Side-chain changes in a minibinder against SixA

The target is the phosphohistidine phosphatase SixA from Ilyobacter.

Target sequence: MTIYLARHGEAVSLEKNPERPLSQEGKAEVEKMAHLLETMGLKVNKIMHSGKKRAEETARIFSENLCDGKTFVSKRLNPNDSVEEFFKKLKNEDKVMYVGHLPFMERLASFILTGDEKKVLIKIKTSGVLCLVESQGRWCIKWLIAPDL

Starting binder sequence: MTIREISEAAQAEADRINGPVEIHESGFATTFIPTPPGEDPMEFVNFLEVAFEEAKRRREAAN

Backbone model:
Amino acid sequence: MTIYLARHGEAVSLEKNPERPLSQEGKAEVEKMAHLLETMGLKVNKIMHSGKKRAEETARIFSENLCDGKTFVSKRLNPNDSVEEFFKKLKNEDKVMYVGHLPFMERLASFILTGDEKKVLIKIKTSGVLCLVESQGRWCIKWLIAPDL
Amino acid sequence: MTIREISEAAQAEADRINGPVEIHESGFATTFIPTPPGEDPMEFVNFLEVAFEEAKRRREAAN
Repeated sequence: MTIYLARHGEAVSLEKNPERPLSQEGKAEVEKMAHLLETMGLKVNKIMHSGKKRAEETARIFSENLCDGKTFVSKRLNPNDSVEEFFKKLKNEDKVMYVGHLPFMERLASFILTGDEKKVLIKIKTSGVLCLVESQGRWCIKWLIAPDL
Repeated sequence: MTIREISEAAQAEADRINGPVEIHESGFATTFIPTPPGEDPMEFVNFLEVAFEEAKRRREAAN
């Protein structure tokens, strides 16, 4: 089973816009990442996001390039949601992408890989995507890629 | 060095130190992970080479 953990692109500050949509730079970074993944031949079956504007916009760009243009909201992808509860309810669905936030995405990765969400393993940059694969009951990282400045 | 040579060296270094190695190439930060037992260390290198060369070509054409 394969899943993709994505961190939303750069968003405008709360002071500029309370909904915090992607900045122009954030949109460009997400588009660059989406294009790289498409060129790698990545196809995802489903893209879930937190419902926050920055995550929704990121998920939409990824879906238009890697999927069928559809995205779905998950109530369990907010920055401080329980990673253990998310993992317990993780469906056995292959090639699902989850677009969310820090610290959640890094804590979830640590929990999946080691059982300890507090263990510092990896850093996921904005618009970065972490590929995790499960085989024989064990999860491992396949790759981690992010746009560079 | 070519994109392939850089990526191959990064994969080899990750395997040698048994730890992550990050490179910055073609506009992306990529973390190479030690090759799992029984897997081909060149699989990710080959996969990445095509995508990074395409990304490089698109950046150059936009200038």

All structures and effects on binding described here are computed predictions, plausible but not measured.

Q: Does G27E, in a binder loop, compromise recognition of the target?

A: Yes, predicted recognition is poorer than for the starting design, which remains the baseline. The backbone of binder Gly27 hydrogen-bonds to target Lys32 and to the backbone of target Asp148. With glutamate, the binder cannot be placed reliably. The loop may need a conformation that glycine adopts more easily than other residues.

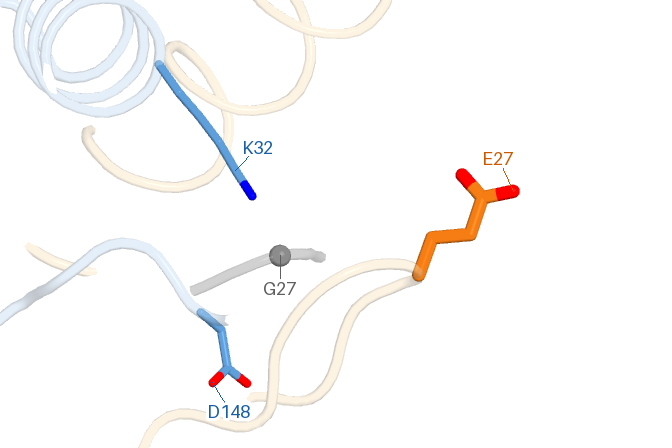
G27E laid onto the baseline's pose near target Lys32 and Asp148; close-ups show old side chains in gray, new ones in orange and target residues in blue. Throughout, dashed lines are the polar contacts of just the one model drawn; the text counts only contacts that most of the models share.

Q: Does F28L, in the binder's second strand, tend to improve or spoil binding?

A: It tends to spoil predicted binding. Binder Phe28 nestles among target Lys32, Met33, Leu36, Ile145, Ala146 and Pro147, between a helix and a strand. The leucine candidate has no dependable placement, which suggests that being hydrophobic is not enough here.

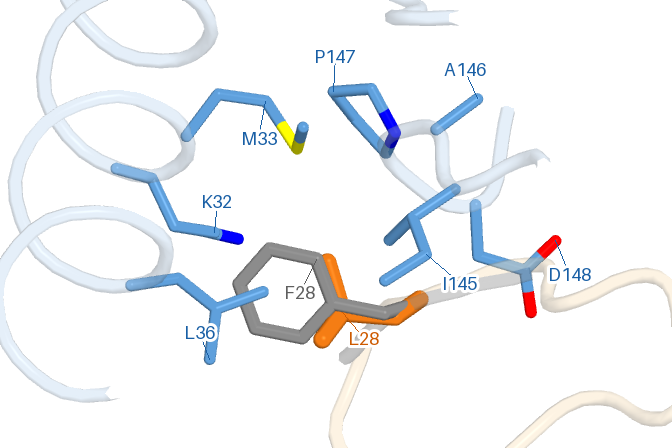
F28L with nearby target residues, including Met33, Leu36 and Ile145.

Q: Does F28M impair binding to the target?

A: Yes, modelled binding is impaired, and the binder's position becomes uncertain. Methionine is long and flexible, but it probably cannot replace the broad, flat face that binder Phe28 offers this pocket.

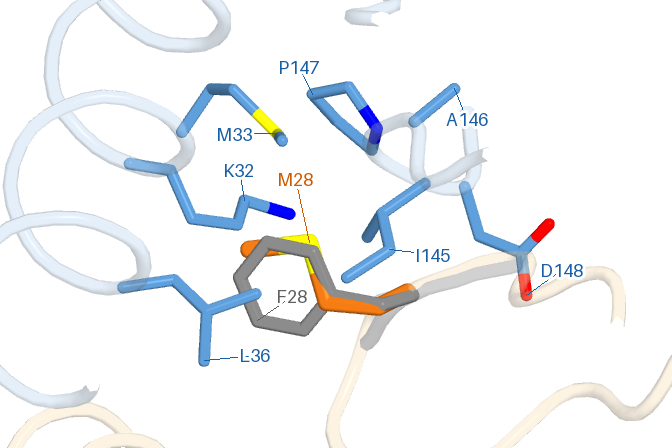
F28M with nearby target residues, including Lys32, Met33 and Pro147.

Q: Is F44Y, in the binder's second helix, expected to increase affinity?

A: No, little change is expected, so the baseline stays. Either ring rests against target Trp143, and the added hydroxyl finds no evident partner. Binder Arg59 no longer sits close to the like-charged target Lys32, but the candidate gains nothing overall.

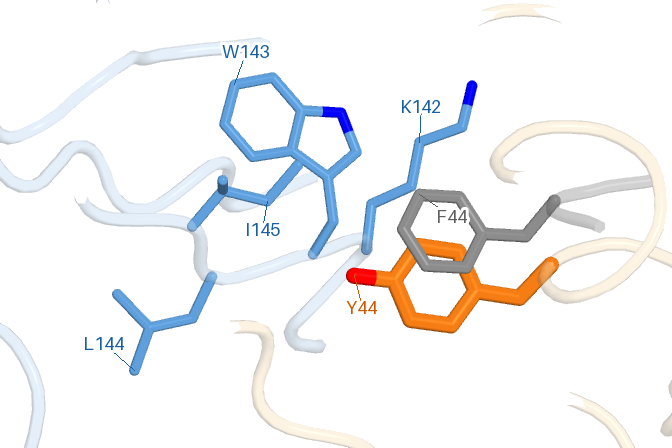
F44Y beside target Lys142, Trp143, Leu144 and Ile145.

Q: Does binding rise after R58M, near the end of the binder's second helix?

A: No, computed binding stays about flat. Binder Arg58 both leans on target His35 and hydrogen-bonds to it. Methionine keeps only the packing, so the hydrogen bond seems dispensable.

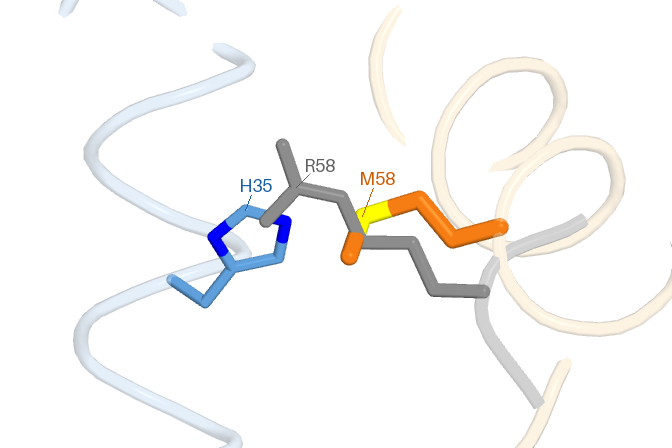
R58M beside target His35.

Q: Does R58N compromise recognition of the target?

A: No, predicted recognition is essentially unaffected. Asparagine keeps a hydrogen bond to target His35 and gives up the packing, the reverse of methionine. Either contact may suffice, or the position may contribute little. The baseline keeps Arg58.

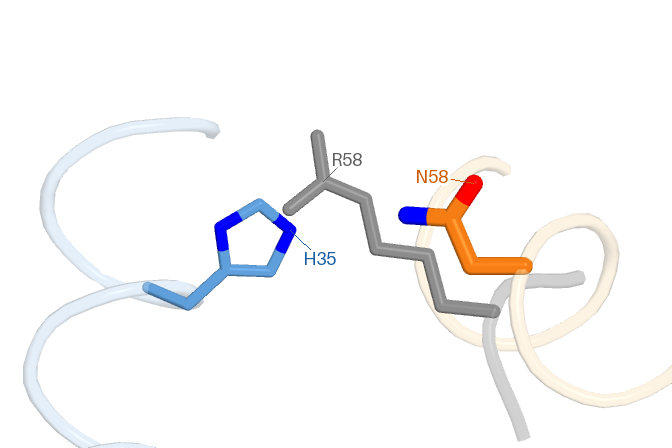
R58N beside target His35.

Q: Would you expect G27Y to improve or spoil binding?

A: It is predicted to spoil binding badly. No trustworthy complex emerges to preserve the bonds from binder Gly27 to target Lys32 and Asp148. Tyrosine fares worse than glutamate, perhaps because a bulky ring adds crowding to a loop already suited to glycine.

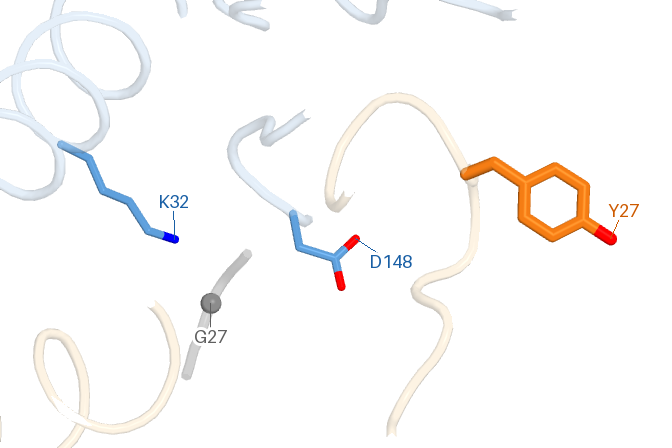
G27Y laid onto the baseline's pose, with target Lys32 and Asp148.

Q: Does A29G, in the binder's second strand, impair binding?

A: Yes, modelled binding is severely impaired. Binder Ala29 pairs backbone to backbone with target Ala146, whereas the glycine candidate has no clear docking position. Glycine has the same backbone bonding groups, so the likely cost is its flexibility, which makes a strand harder to hold in shape.

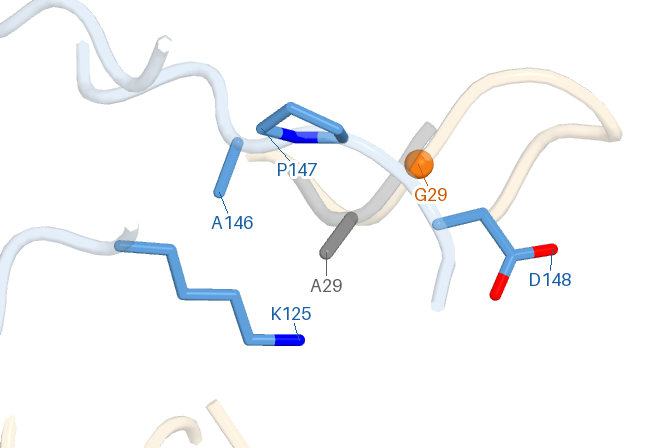
A29G with target Lys125, Ala146, Pro147 and Asp148.

Q: Is F28V expected to increase affinity for the target?

A: No, a large decrease is expected, with no reliable bound arrangement. Valine generally suits strands, but it is probably too short to span the space that binder Phe28 fills between target Leu36 and Pro147.

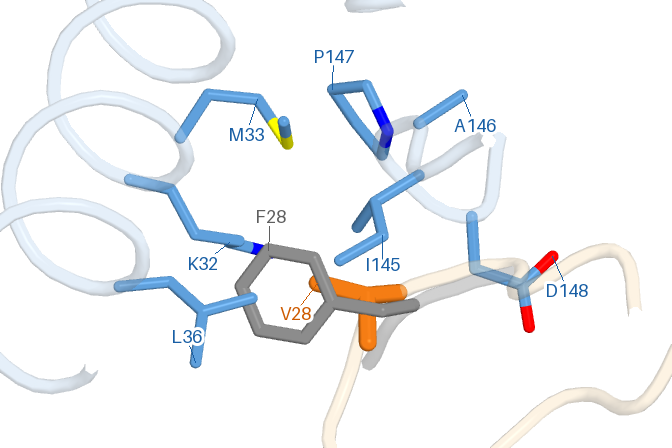
F28V with nearby target residues, including Leu36, Ile145 and Pro147.

Q: Does binding rise after F28Y?

A: No, predicted binding stays roughly level, and the baseline keeps Phe28. Binder Tyr28 retains the ring's contacts except that with target Met33, and adds a hydrogen bond to the backbone of target Lys32. Elsewhere, binder Arg58 gains a salt bridge to target Glu38 and a hydrogen bond to target Thr39, while binder Arg59 is no longer near target Lys32. These shifts bring no net benefit. Keeping the aromatic ring appears to be what counts.

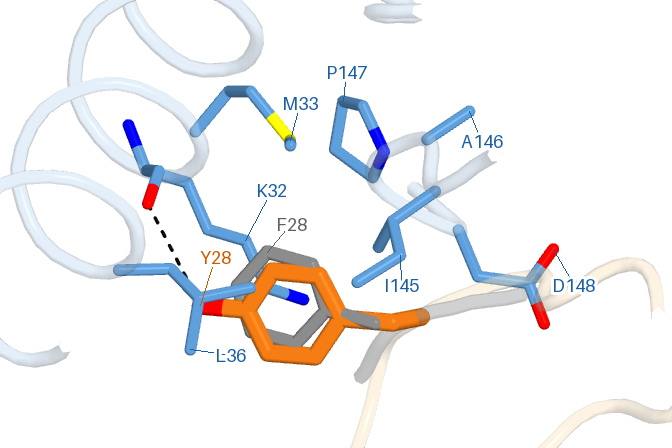
F28Y with nearby target residues, including Lys32, Met33 and Leu36.

Q: Does F28D compromise recognition of the target?

A: Yes, computed recognition suffers greatly, and where the binder sits is left in doubt. Aspartate removes the ring and offers a small, charged group to a largely nonpolar pocket, where shedding its surrounding water would presumably be costly.

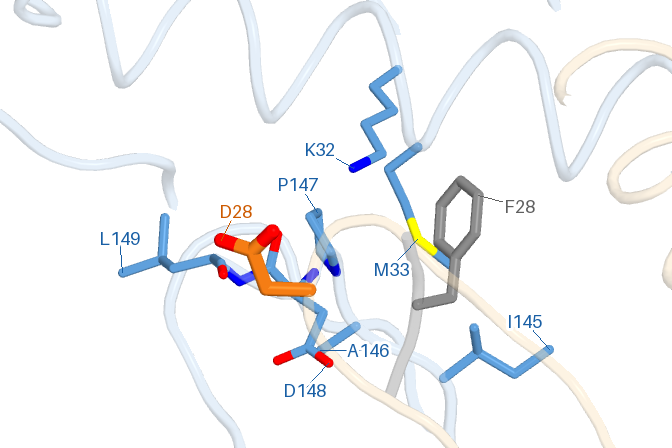
F28D laid onto the baseline's pose, with target residues including Lys32, Met33, Ile145 and Asp148.

Q: Does F28I tend to improve or spoil binding?

A: It tends to spoil predicted binding, again without a convincing placement. Isoleucine costs less than the smaller valine and joins leucine and methionine as a plain loss. Nonpolar bulk seems to help without making up for the ring.

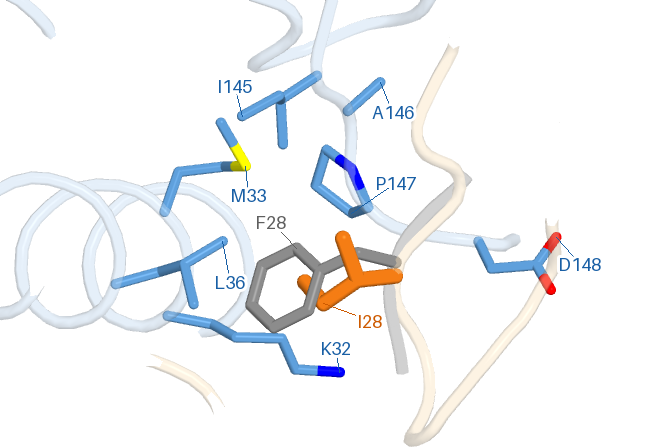
F28I with nearby target residues, including Met33, Leu36 and Ala146.

Q: Does E54N, in the binder's second helix, impair binding?

A: No, modelled binding is left about the same, and the change is not kept. Asparagine lies against target Thr39 as glutamate does, so the negative charge seems unnecessary. Binder Arg58 gains a salt bridge with target Glu38 and binder Arg59 parts from target Lys32, to no overall effect.

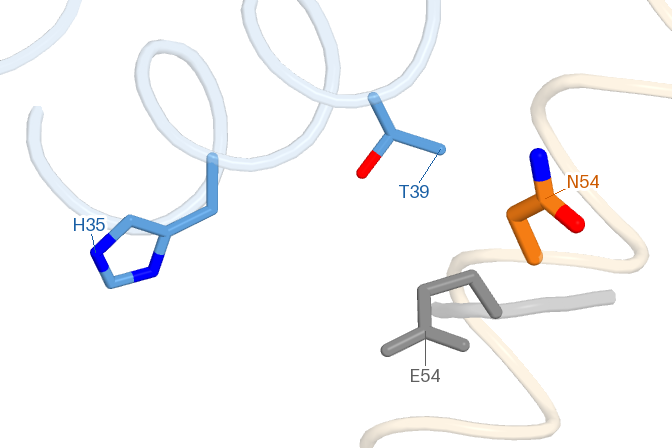
E54N beside target His35 and Thr39.

Q: Is F47K, also in the binder's second helix, expected to increase affinity?

A: Yes, an increase is expected, and this candidate becomes the baseline. Binder Phe47 presses on target Met40. Lysine only grazes it in this candidate, and binder Phe44 now reaches that methionine. The salt bridge from binder Glu22 to target Lys125 disappears, as does the close approach of binder Arg59 to target Lys32. The contacts do not fully explain the gain, though removing one ring may let its neighbor settle more closely onto the target.

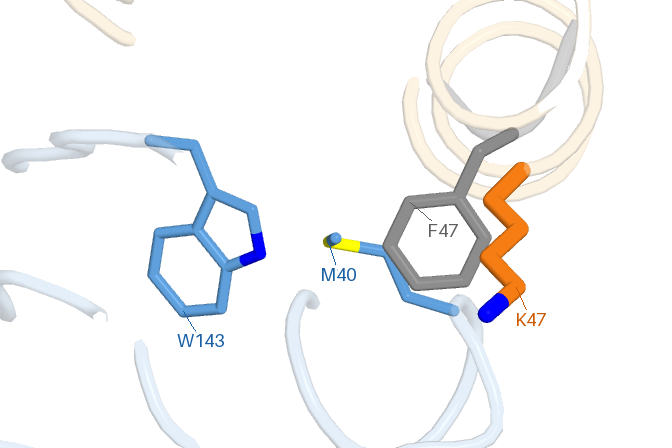
F47K with target Met40 and Trp143.

Q: With F47K carried forward, does binding rise after I33Y, in the binder's second strand?

A: Yes, predicted binding rises greatly, and this change joins the baseline. Binder Ile33 touches only target Ile141, while tyrosine extends across target Ile141, Lys142 and Trp143. In the following loop, binder Pro36 comes to rest on target Val133, Cys140 and Lys142. The larger ring probably covers more of the target strand and helps seat that loop. Binder Arg58 loses its hydrogen bond to target His35, which already looked dispensable.

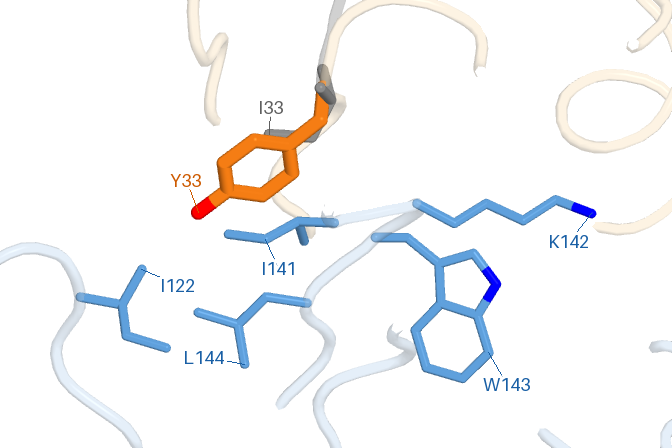
I33Y with target Ile122, Ile141, Lys142, Trp143 and Leu144.

Q: Does A29E, added to F47K and I33Y, compromise recognition of the target?

A: Yes, predicted recognition is far poorer, so the baseline stands. Binder Glu29 keeps the backbone bond to target Ala146 and gains a salt bridge with target Lys125, but it also lies near the negative target Asp148. Binder Phe28 loses contact with target Ile145, and binder Pro36 with target Val133 and Lys142. Repulsion and loosened packing plausibly outweigh the new salt bridge.

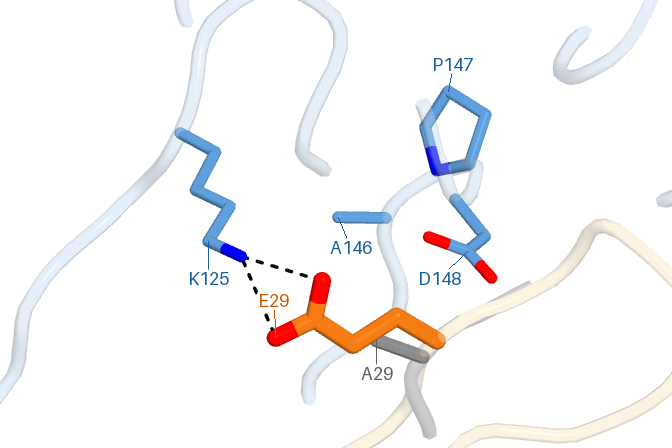
A29E with target Lys125, Ala146, Pro147 and Asp148.

The best design overall carries F47K and I33Y. It is predicted to bind far better than the start, and its interface is modelled with confidence.

Final binder sequence: MTIREISEAAQAEADRINGPVEIHESGFATTFYPTPPGEDPMEFVNKLEVAFEEAKRRREAAN

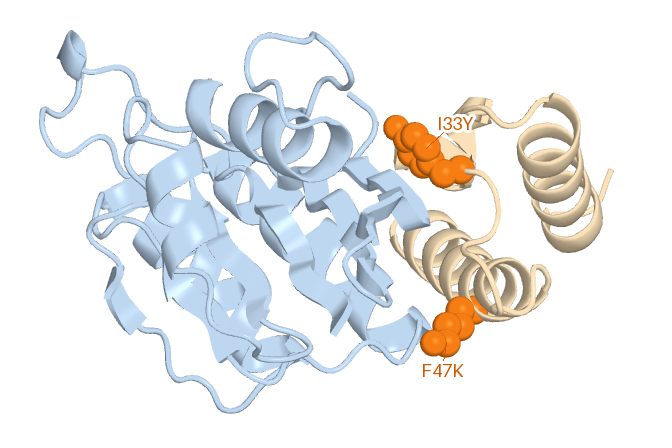
The whole final complex, with the target in pale blue, the binder in pale orange and the side chains from F47K and I33Y as orange spheres.

The predictions favor a binder that lays a strand along the target's own, pairing the backbones of binder Ala29 and Thr31 with target Ala146 and Leu144. Alanine is preferred over glycine or glutamate at binder position 29, and glycine over glutamate or tyrosine at loop position 27. They also favor an aromatic ring toward each end of that strand: phenylalanine or tyrosine at binder position 28, in the pocket between target Leu36 and Pro147, and tyrosine at binder position 33, across target Ile141 to Trp143.

On the binder's helix, the predictions accept phenylalanine or tyrosine at position 44, against target Trp143, and prefer lysine to phenylalanine at position 47, beside target Met40. Binder Leu48, Ala51 and Phe52 cover the patch around target Leu36 and Met40, and binder Glu39 and Glu43 form salt bridges with target Lys142, though no candidate tests these positions. Binder positions 54 and 58 tolerate the changes tried. The main things to avoid in the binder, by these predictions, are losing the ring at position 28, adding bulk at position 27, and putting flexibility or negative charge at position 29.